# A nanobody against a bacterial ribosome-associated protein

Target, a bacterial ribosome-associated protein: MIEFELSSEYIELIKLLKRLQLVESGGQAKLVVDEGYVLLNGEVEYRKRAKIRPGDIIEFDGQKILVK

Starting nanobody: QVQLVESGGGLVQPGGSLRLSCAASGSIDSVNIMGWYRQAPGEQRESVASMSSRGRTLYADSVKGRFTISRDNAKNTVALQMNSLKPEDTAVYYCHAIIRVRGRLRKYWGQGTQVTVSS

Structure prediction before any mutation:
Amino acid sequence: MIEFELSSEYIELIKLLKRLQLVESGGQAKLVVDEGYVLLNGEVEYRKRAKIRPGDIIEFDGQKILVK
Amino acid sequence: QVQLVESGGGLVQPGGSLRLSCAASGSIDSVNIMGWYRQAPGEQRESVASMSSRGRTLYADSVKGRFTISRDNAKNTVALQMNSLKPEDTAVYYCHAIIRVRGRLRKYWGQGTQVTVSS
Repeated sequence: MIEFELSSEYIELIKLLKRLQLVESGGQAKLVVDEGYVLLNGEVEYRKRAKIRPGDIIEFDGQKILVK
Repeated sequence: QVQLVESGGGLVQPGGSLRLSCAASGSIDSVNIMGWYRQAPGEQRESVASMSSRGRTLYADSVKGRFTISRDNAKNTVALQMNSLKPEDTAVYYCHAIIRVRGRLRKYWGQGTQVTVSS
């Protein structure tokens, strides 16, 4: 499990994917979210700009990310 | 083993056109997202165009209206039609894909094809 520490109140989902280098571009982040490849707290997340806050768990490409 | 093979690069005059093609081969469950990136000497690699399996497309602002991405799902290929080419489009163009292999999404890069726009 990867841990990501926020320095702000939240981070948008597609920015988090880019920040962690799970995608090659912001455009690719949008497409993987649109295609339903990303889980937020166990549920498929389709909102590209979902606000991710401390305590959230993101899953993509076999990786779990705990945001804290 | 999965491979991405690009073709169609070359030398062209400003205002000209080129068509790039990229084919995915190997033991593949599905090709999910395909796209094109480019890198000019001394620059970072940048996204050019991407297309999802459902047909959603995204383009860099610098190429909108000039470049068109398309795919042939039966052949696992993606193409980039590049019209009204400018010297600024000179770069190595890379195919990139997110492909499901043995139930898992994997990321692949092609080796790149040179596009040169010059008089």

The site centered on a target helix bearing Gly27, Gln28, Leu31, Val32 and Glu35, flanked by the Gln21–Ser25 loop, Tyr37 and the strands and turn around Asp61. Residues are numbered sequentially along each chain, not by an antibody scheme. Every structure, and every verdict on whether binding rose, fell or held, came from computation rather than measurement. Each round altered the incumbent, the best binder up to that point.

## CDR1 and CDR2 along the helix

Round 1 combined Asn32Pro, Ser50His and Arg104Gly, which together pushed predicted binding downward. Binder Asn32 had hydrogen-bonded to and rested on target Tyr37, while Ser50 and Arg104 only grazed the target. The variant could not be placed reliably, and no single change could be blamed.

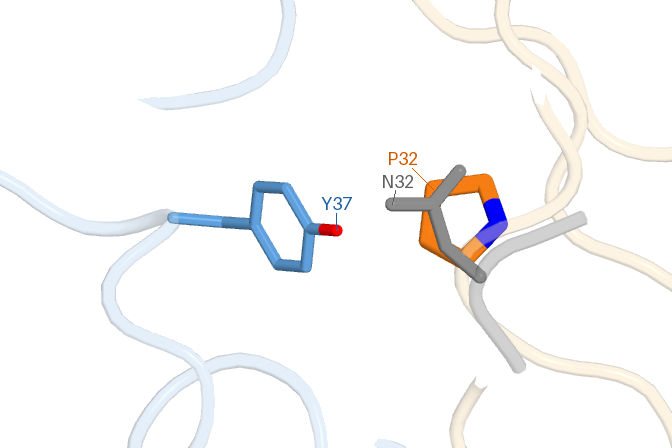
Asn32Pro beside target Tyr37, with the old side chain gray, the new one orange and target residues blue. Dashes in these pictures mark polar contacts in a single prediction; the text counts only contacts that most of the models share.

In round 2, Ser53Trp was expected to weaken the complex. The CDR2 serine had hydrogen-bonded to target Glu35. No dependable pose emerged for tryptophan, whose large ring may have been hard to accommodate.

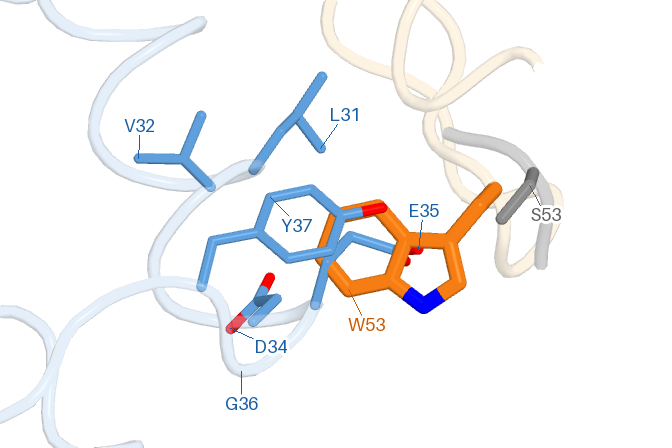
Ser53Trp laid onto the earlier pose, near target Leu31, Val32 and Asp34 through Tyr37.

Round 3's Ile33Val likely made the nanobody a looser binder than the incumbent. In CDR1, Ile33 had nestled against target Leu31, Val32 and Tyr37. Valine, one carbon smaller, perhaps filled this hydrophobic patch less well, though its placement was uncertain.

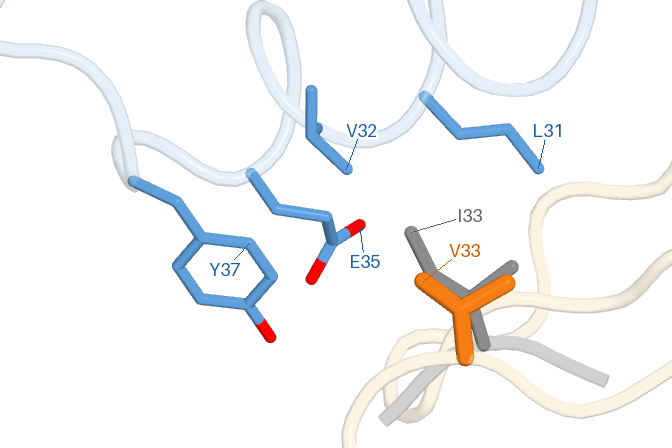
Ile33Val with target Leu31, Val32, Glu35 and Tyr37.

With Ile33Leu in round 4, the binder was predicted to bind far worse. Leucine kept isoleucine's size but moved its branch point, and the model found no convincing pose. Hydrophobicity alone was apparently not enough against that same patch, and shape probably mattered.

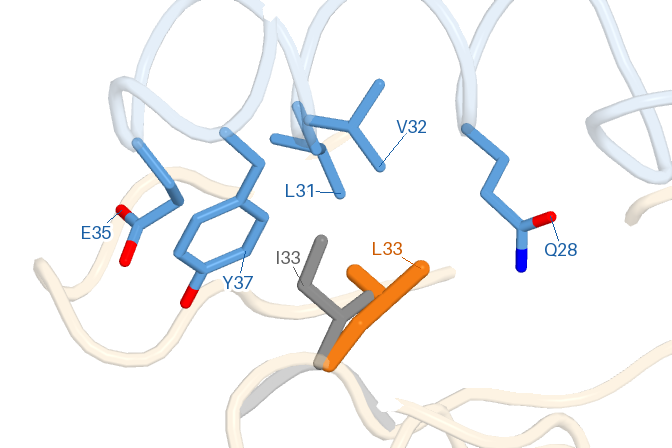
Ile33Leu overlaid on the earlier pose, with target Gln28, Leu31, Val32, Glu35 and Tyr37.

Ser53His, in round 5, moved computed binding essentially nowhere. Histidine only brushed target Glu35, where serine had made a hydrogen bond, which suggested that the bond was dispensable. The incumbent stayed.

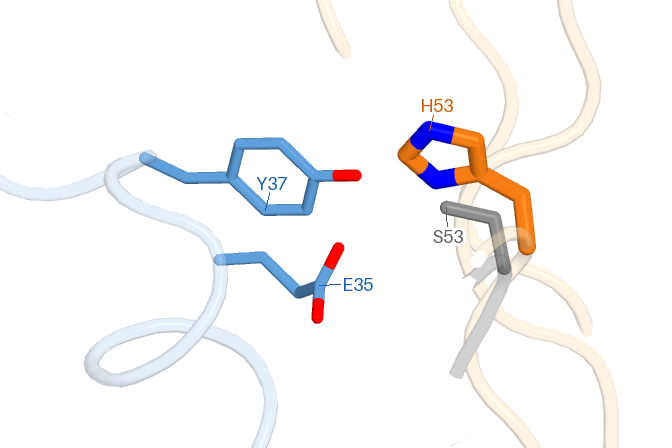
Ser53His near target Glu35 and Tyr37.

In round 6, Leu58Gln was expected to strengthen the complex, and it became the incumbent. The CDR2 leucine had lain against target Gly27 and Leu31; glutamine kept both contacts and added Lys30. Binder Arg56 meanwhile shifted its packing from target Leu31 to Asp34. A longer side chain with a polar tip plausibly suited this partly charged stretch of helix.

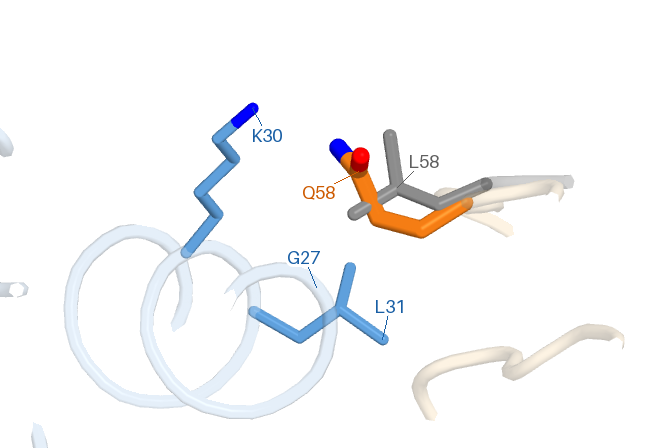
Leu58Gln against target Gly27, Lys30 and Leu31.

Round 7's Ser52Asp likely produced a much looser binder. This CDR2 serine had both touched and hydrogen-bonded to target Glu35. The variant had no trustworthy pose, but repulsion was a reasonable inference, since aspartate would put a negative charge near target Glu35 and Asp34.

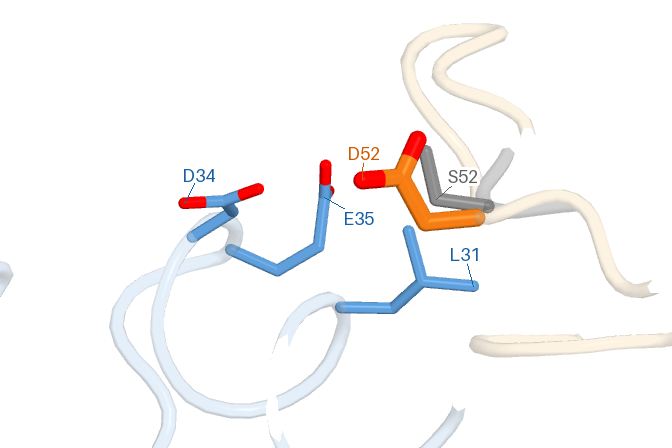
Ser52Asp placed on the earlier pose, beside target Leu31, Asp34 and Glu35.

## CDR3 and the neighboring contacts

Given Asn32Met, Met51Leu and Lys107Ser in round 8, the binder was predicted to bind far worse. Binder Asn32 had engaged target Tyr37, Met51 had scarcely reached Leu31, and Lys107 had hydrogen-bonded to the Leu22 backbone. With three changes and no settled pose, the cause remained open.

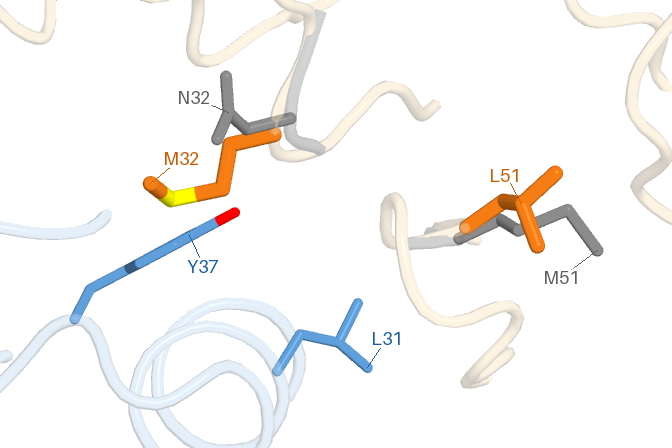
Asn32Met and Met51Leu overlaid on the earlier pose, with target Leu31 and Tyr37.

In round 9, Lys107Leu alone drove predicted binding sharply downward. Leucine's side chain could not reproduce the CDR3 lysine's hydrogen bond to the target Leu22 backbone. This particular incumbent may have relied on that bond, although the variant's own contacts were unresolved.

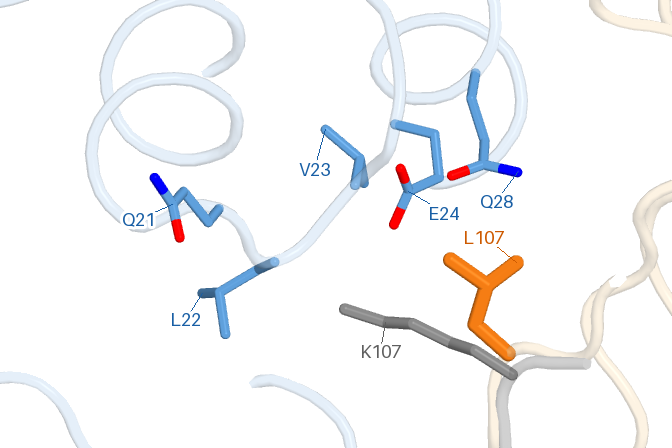
Lys107Leu laid onto the earlier pose, near target Gln21 through Glu24 and Gln28.

His96Tyr, in round 10, was expected to weaken the complex greatly. At the base of CDR3, histidine had leaned on target Glu24 and hydrogen-bonded to Gln28. No reliable pose was found; the longer tyrosine may have crowded these residues and spoiled the bond's geometry.

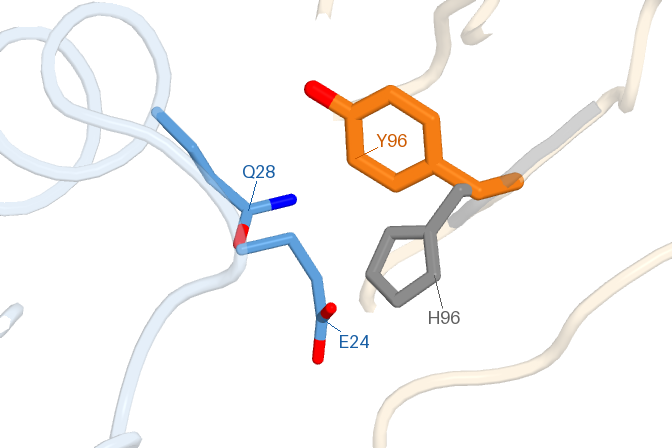
His96Tyr set on the earlier pose, with target Glu24 and Gln28.

Round 11's Ile98Ser likely left the binder far looser than the incumbent. The CDR3 isoleucine had packed against target Gln28. Small, polar serine would presumably have left much of that surface uncovered, though the model could not position the variant with confidence.

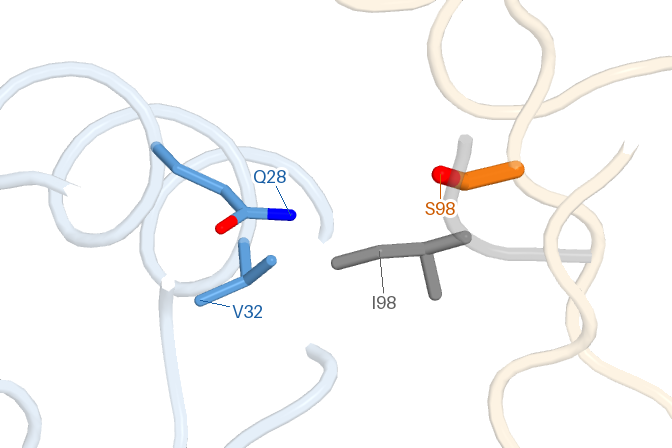
Ile98Ser near target Gln28 and Val32.

## Around target Tyr37, Asp61 and Gln28

With Asn32Val in round 12, the binder was predicted to bind better, and the change was kept. Valine gave up asparagine's hydrogen bond to target Tyr37 but still lay against it, so compact nonpolar contact seemed to serve that aromatic residue well. Other shifts may have helped: binder Ile33 reached target Gln28, and Lys107 traded its Leu22 backbone bond for a salt bridge with Glu24.

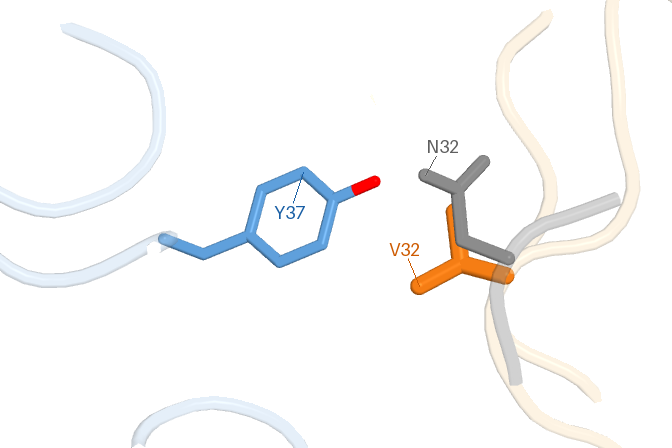
Asn32Val against target Tyr37.

In round 13, Arg104Asn lowered predicted binding. In the incumbent, this CDR3 arginine had formed a salt bridge with target Asp61. The shorter, neutral asparagine found no lasting partner, so the loss probably reflected a charge pair removed with nothing in return.

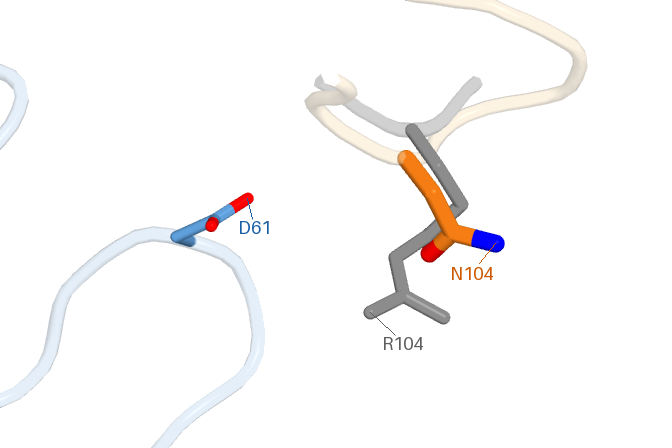
Arg104Asn near target Asp61.

Round 14 joined Val32Ala, Ile33Thr and Ser50Pro, which were expected to leave the complex about unchanged. Alanine still touched target Tyr37. Threonine lost isoleucine's contact with target Val32, kept Gln28 and Leu31, and added a hydrogen bond to Gln28. Proline met target Gly27 and Leu31, where serine had only skimmed Leu31. Binder Ser52 also gained target Leu31, while Gln58 lost Lys30. Gains and losses may have cancelled, and the incumbent stayed.

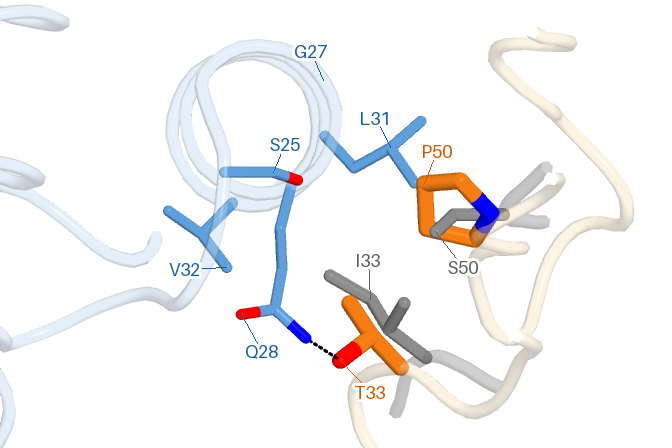
Ile33Thr and Ser50Pro with target Ser25, Gly27, Gln28, Leu31 and Val32.

Round 15's Ser50Glu likely made a tighter binder, and it became the incumbent. Where serine had hardly made contact, glutamate hydrogen-bonded to target Ser25 and Gln28 and lay along Gln28. Its reach and hydrogen-bond acceptors seemed to suit the polar start of the helix. Binder Arg56 gained a salt bridge with target Glu35, and Lys107 packed against Glu24. Binder Ile33 lost target Gln28 and Val32, and Leu105 left target Tyr37.

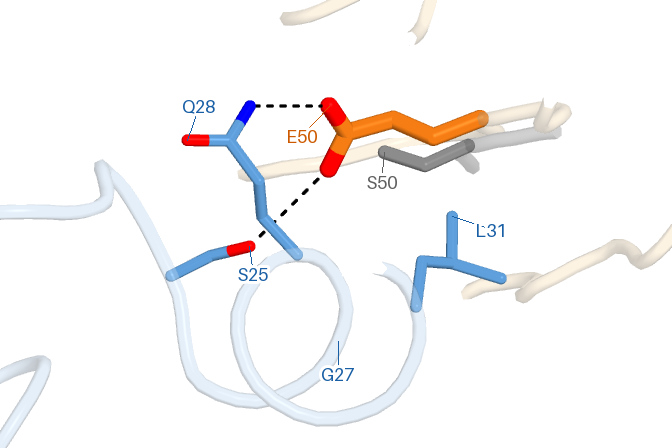
Ser50Glu with target Ser25, Gly27, Gln28 and Leu31.

## The flanks of the site

With Arg56Lys, Arg104Asn and Lys107Leu in round 16, the binder was predicted to bind better, and all three were carried forward. Lys56 rested on target Leu31 and Glu35, giving up arginine's salt bridges to Asp34 and Glu35. Asn104 replaced the Asp61 salt bridge with a hydrogen bond to target Gln63. Leu107 spread across target Gln21, Leu22, Val23 and Glu24, where lysine had bonded to the Gln21 backbone and paired with Glu24.

Binder Ser30 and Val32 also reached target Asp61, and Val32 met Phe60, while Glu50 lost its bond to target Ser25. Arg104Asn and Lys107Leu had each lowered predicted binding alone in earlier incumbents. A shifted fit may have given them new partners here, but no one change could take the credit.

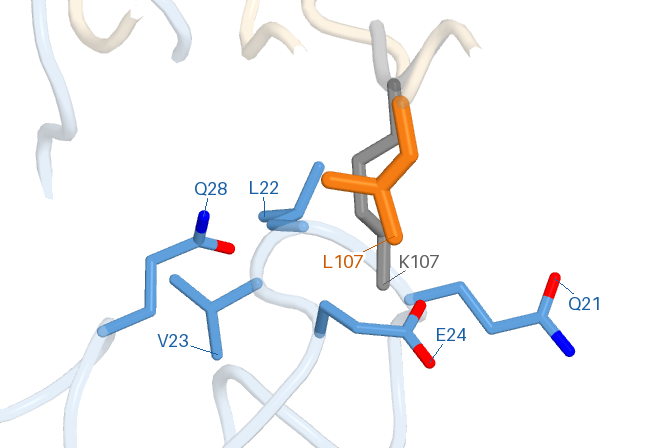
Lys107Leu, with the old binder laid onto the new pose, beside target Gln21 through Glu24 and Gln28.

Round 17 returned to Ser53Trp, which pushed computed binding downward. By then serine was hydrogen-bonding to target Tyr37, including through the backbone, whereas tryptophan made only glancing contact. Some contacts were gained elsewhere, but binder Ser52 lost target Tyr37, Ile98 lost Phe60, and Leu105 lost its packing against Gln63. The bulky ring may have unsettled the wider interface.

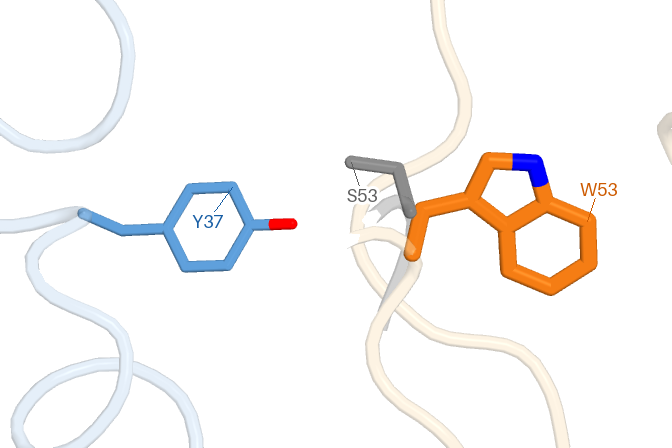
Ser53Trp beside target Tyr37.

In round 18, Leu105Ile was expected to leave the complex much as it was. Both CDR3 side chains lay against target Phe60 and Gln63, with a backbone hydrogen bond to Gln63, and isoleucine exchanged contact with Asp61 for Leu22. Either shape seemed to fit, and the incumbent stayed.

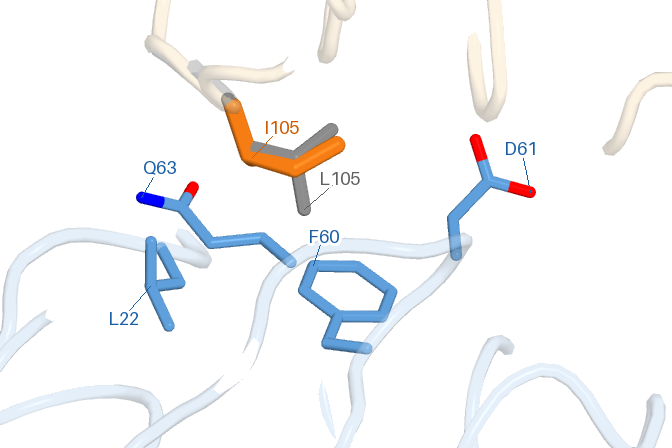
Leu105Ile with target Leu22, Phe60, Asp61 and Gln63.

## What the target wanted

The best design came from round 16 and carried Asn32Val, Ser50Glu, Arg56Lys, Leu58Gln, Arg104Asn and Lys107Leu. It had a confidently modelled interface and was predicted to bind far better than the start.

Final nanobody: QVQLVESGGGLVQPGGSLRLSCAASGSIDSVVIMGWYRQAPGEQRESVAEMSSRGKTQYADSVKGRFTISRDNAKNTVALQMNSLKPEDTAVYYCHAIIRVRGNLRLYWGQGTQVTVSS

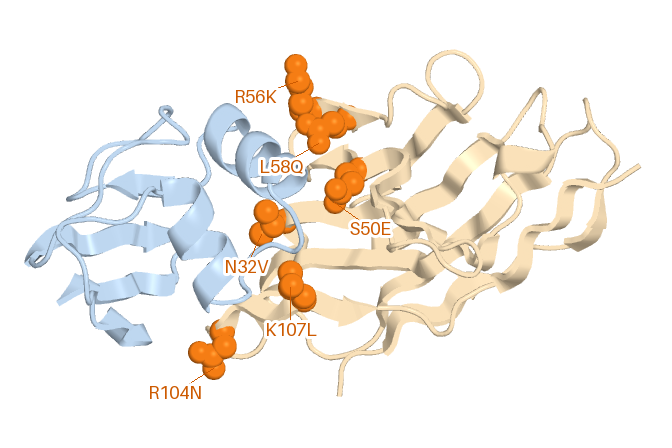
The whole final complex, with the target pale blue, the binder pale orange and side chains that differ from the start as orange spheres.

The predictions favored nonpolar binder side chains over the target's hydrophobic surfaces: Val32 on target Tyr37 and Phe60, Ile33 on target Leu31 and Val32, Ile98 on Val23, Gln28 and Phe60, and leucine or isoleucine at 105 beside Phe60. They favored polar partners along the helix, with binder Glu50 and His96 bonding to target Gln28, Gln58 to the Gly27 backbone, and Ser52 to Glu35. Binder Ser53 bonded to target Tyr37, and Ser30 and Arg100 to Asp61. Lys56, Asn104 and Leu107 were supported only as a set, in a binder already carrying the earlier gains.

The predictions disfavored a negative charge at binder position 52, tryptophan at 53, tyrosine at 96, serine at 98, and valine or leucine at 33. They also weighed against removing the charged side chain at 104 or 107 in isolation, because the value of those changes appeared to depend on the rest of the interface.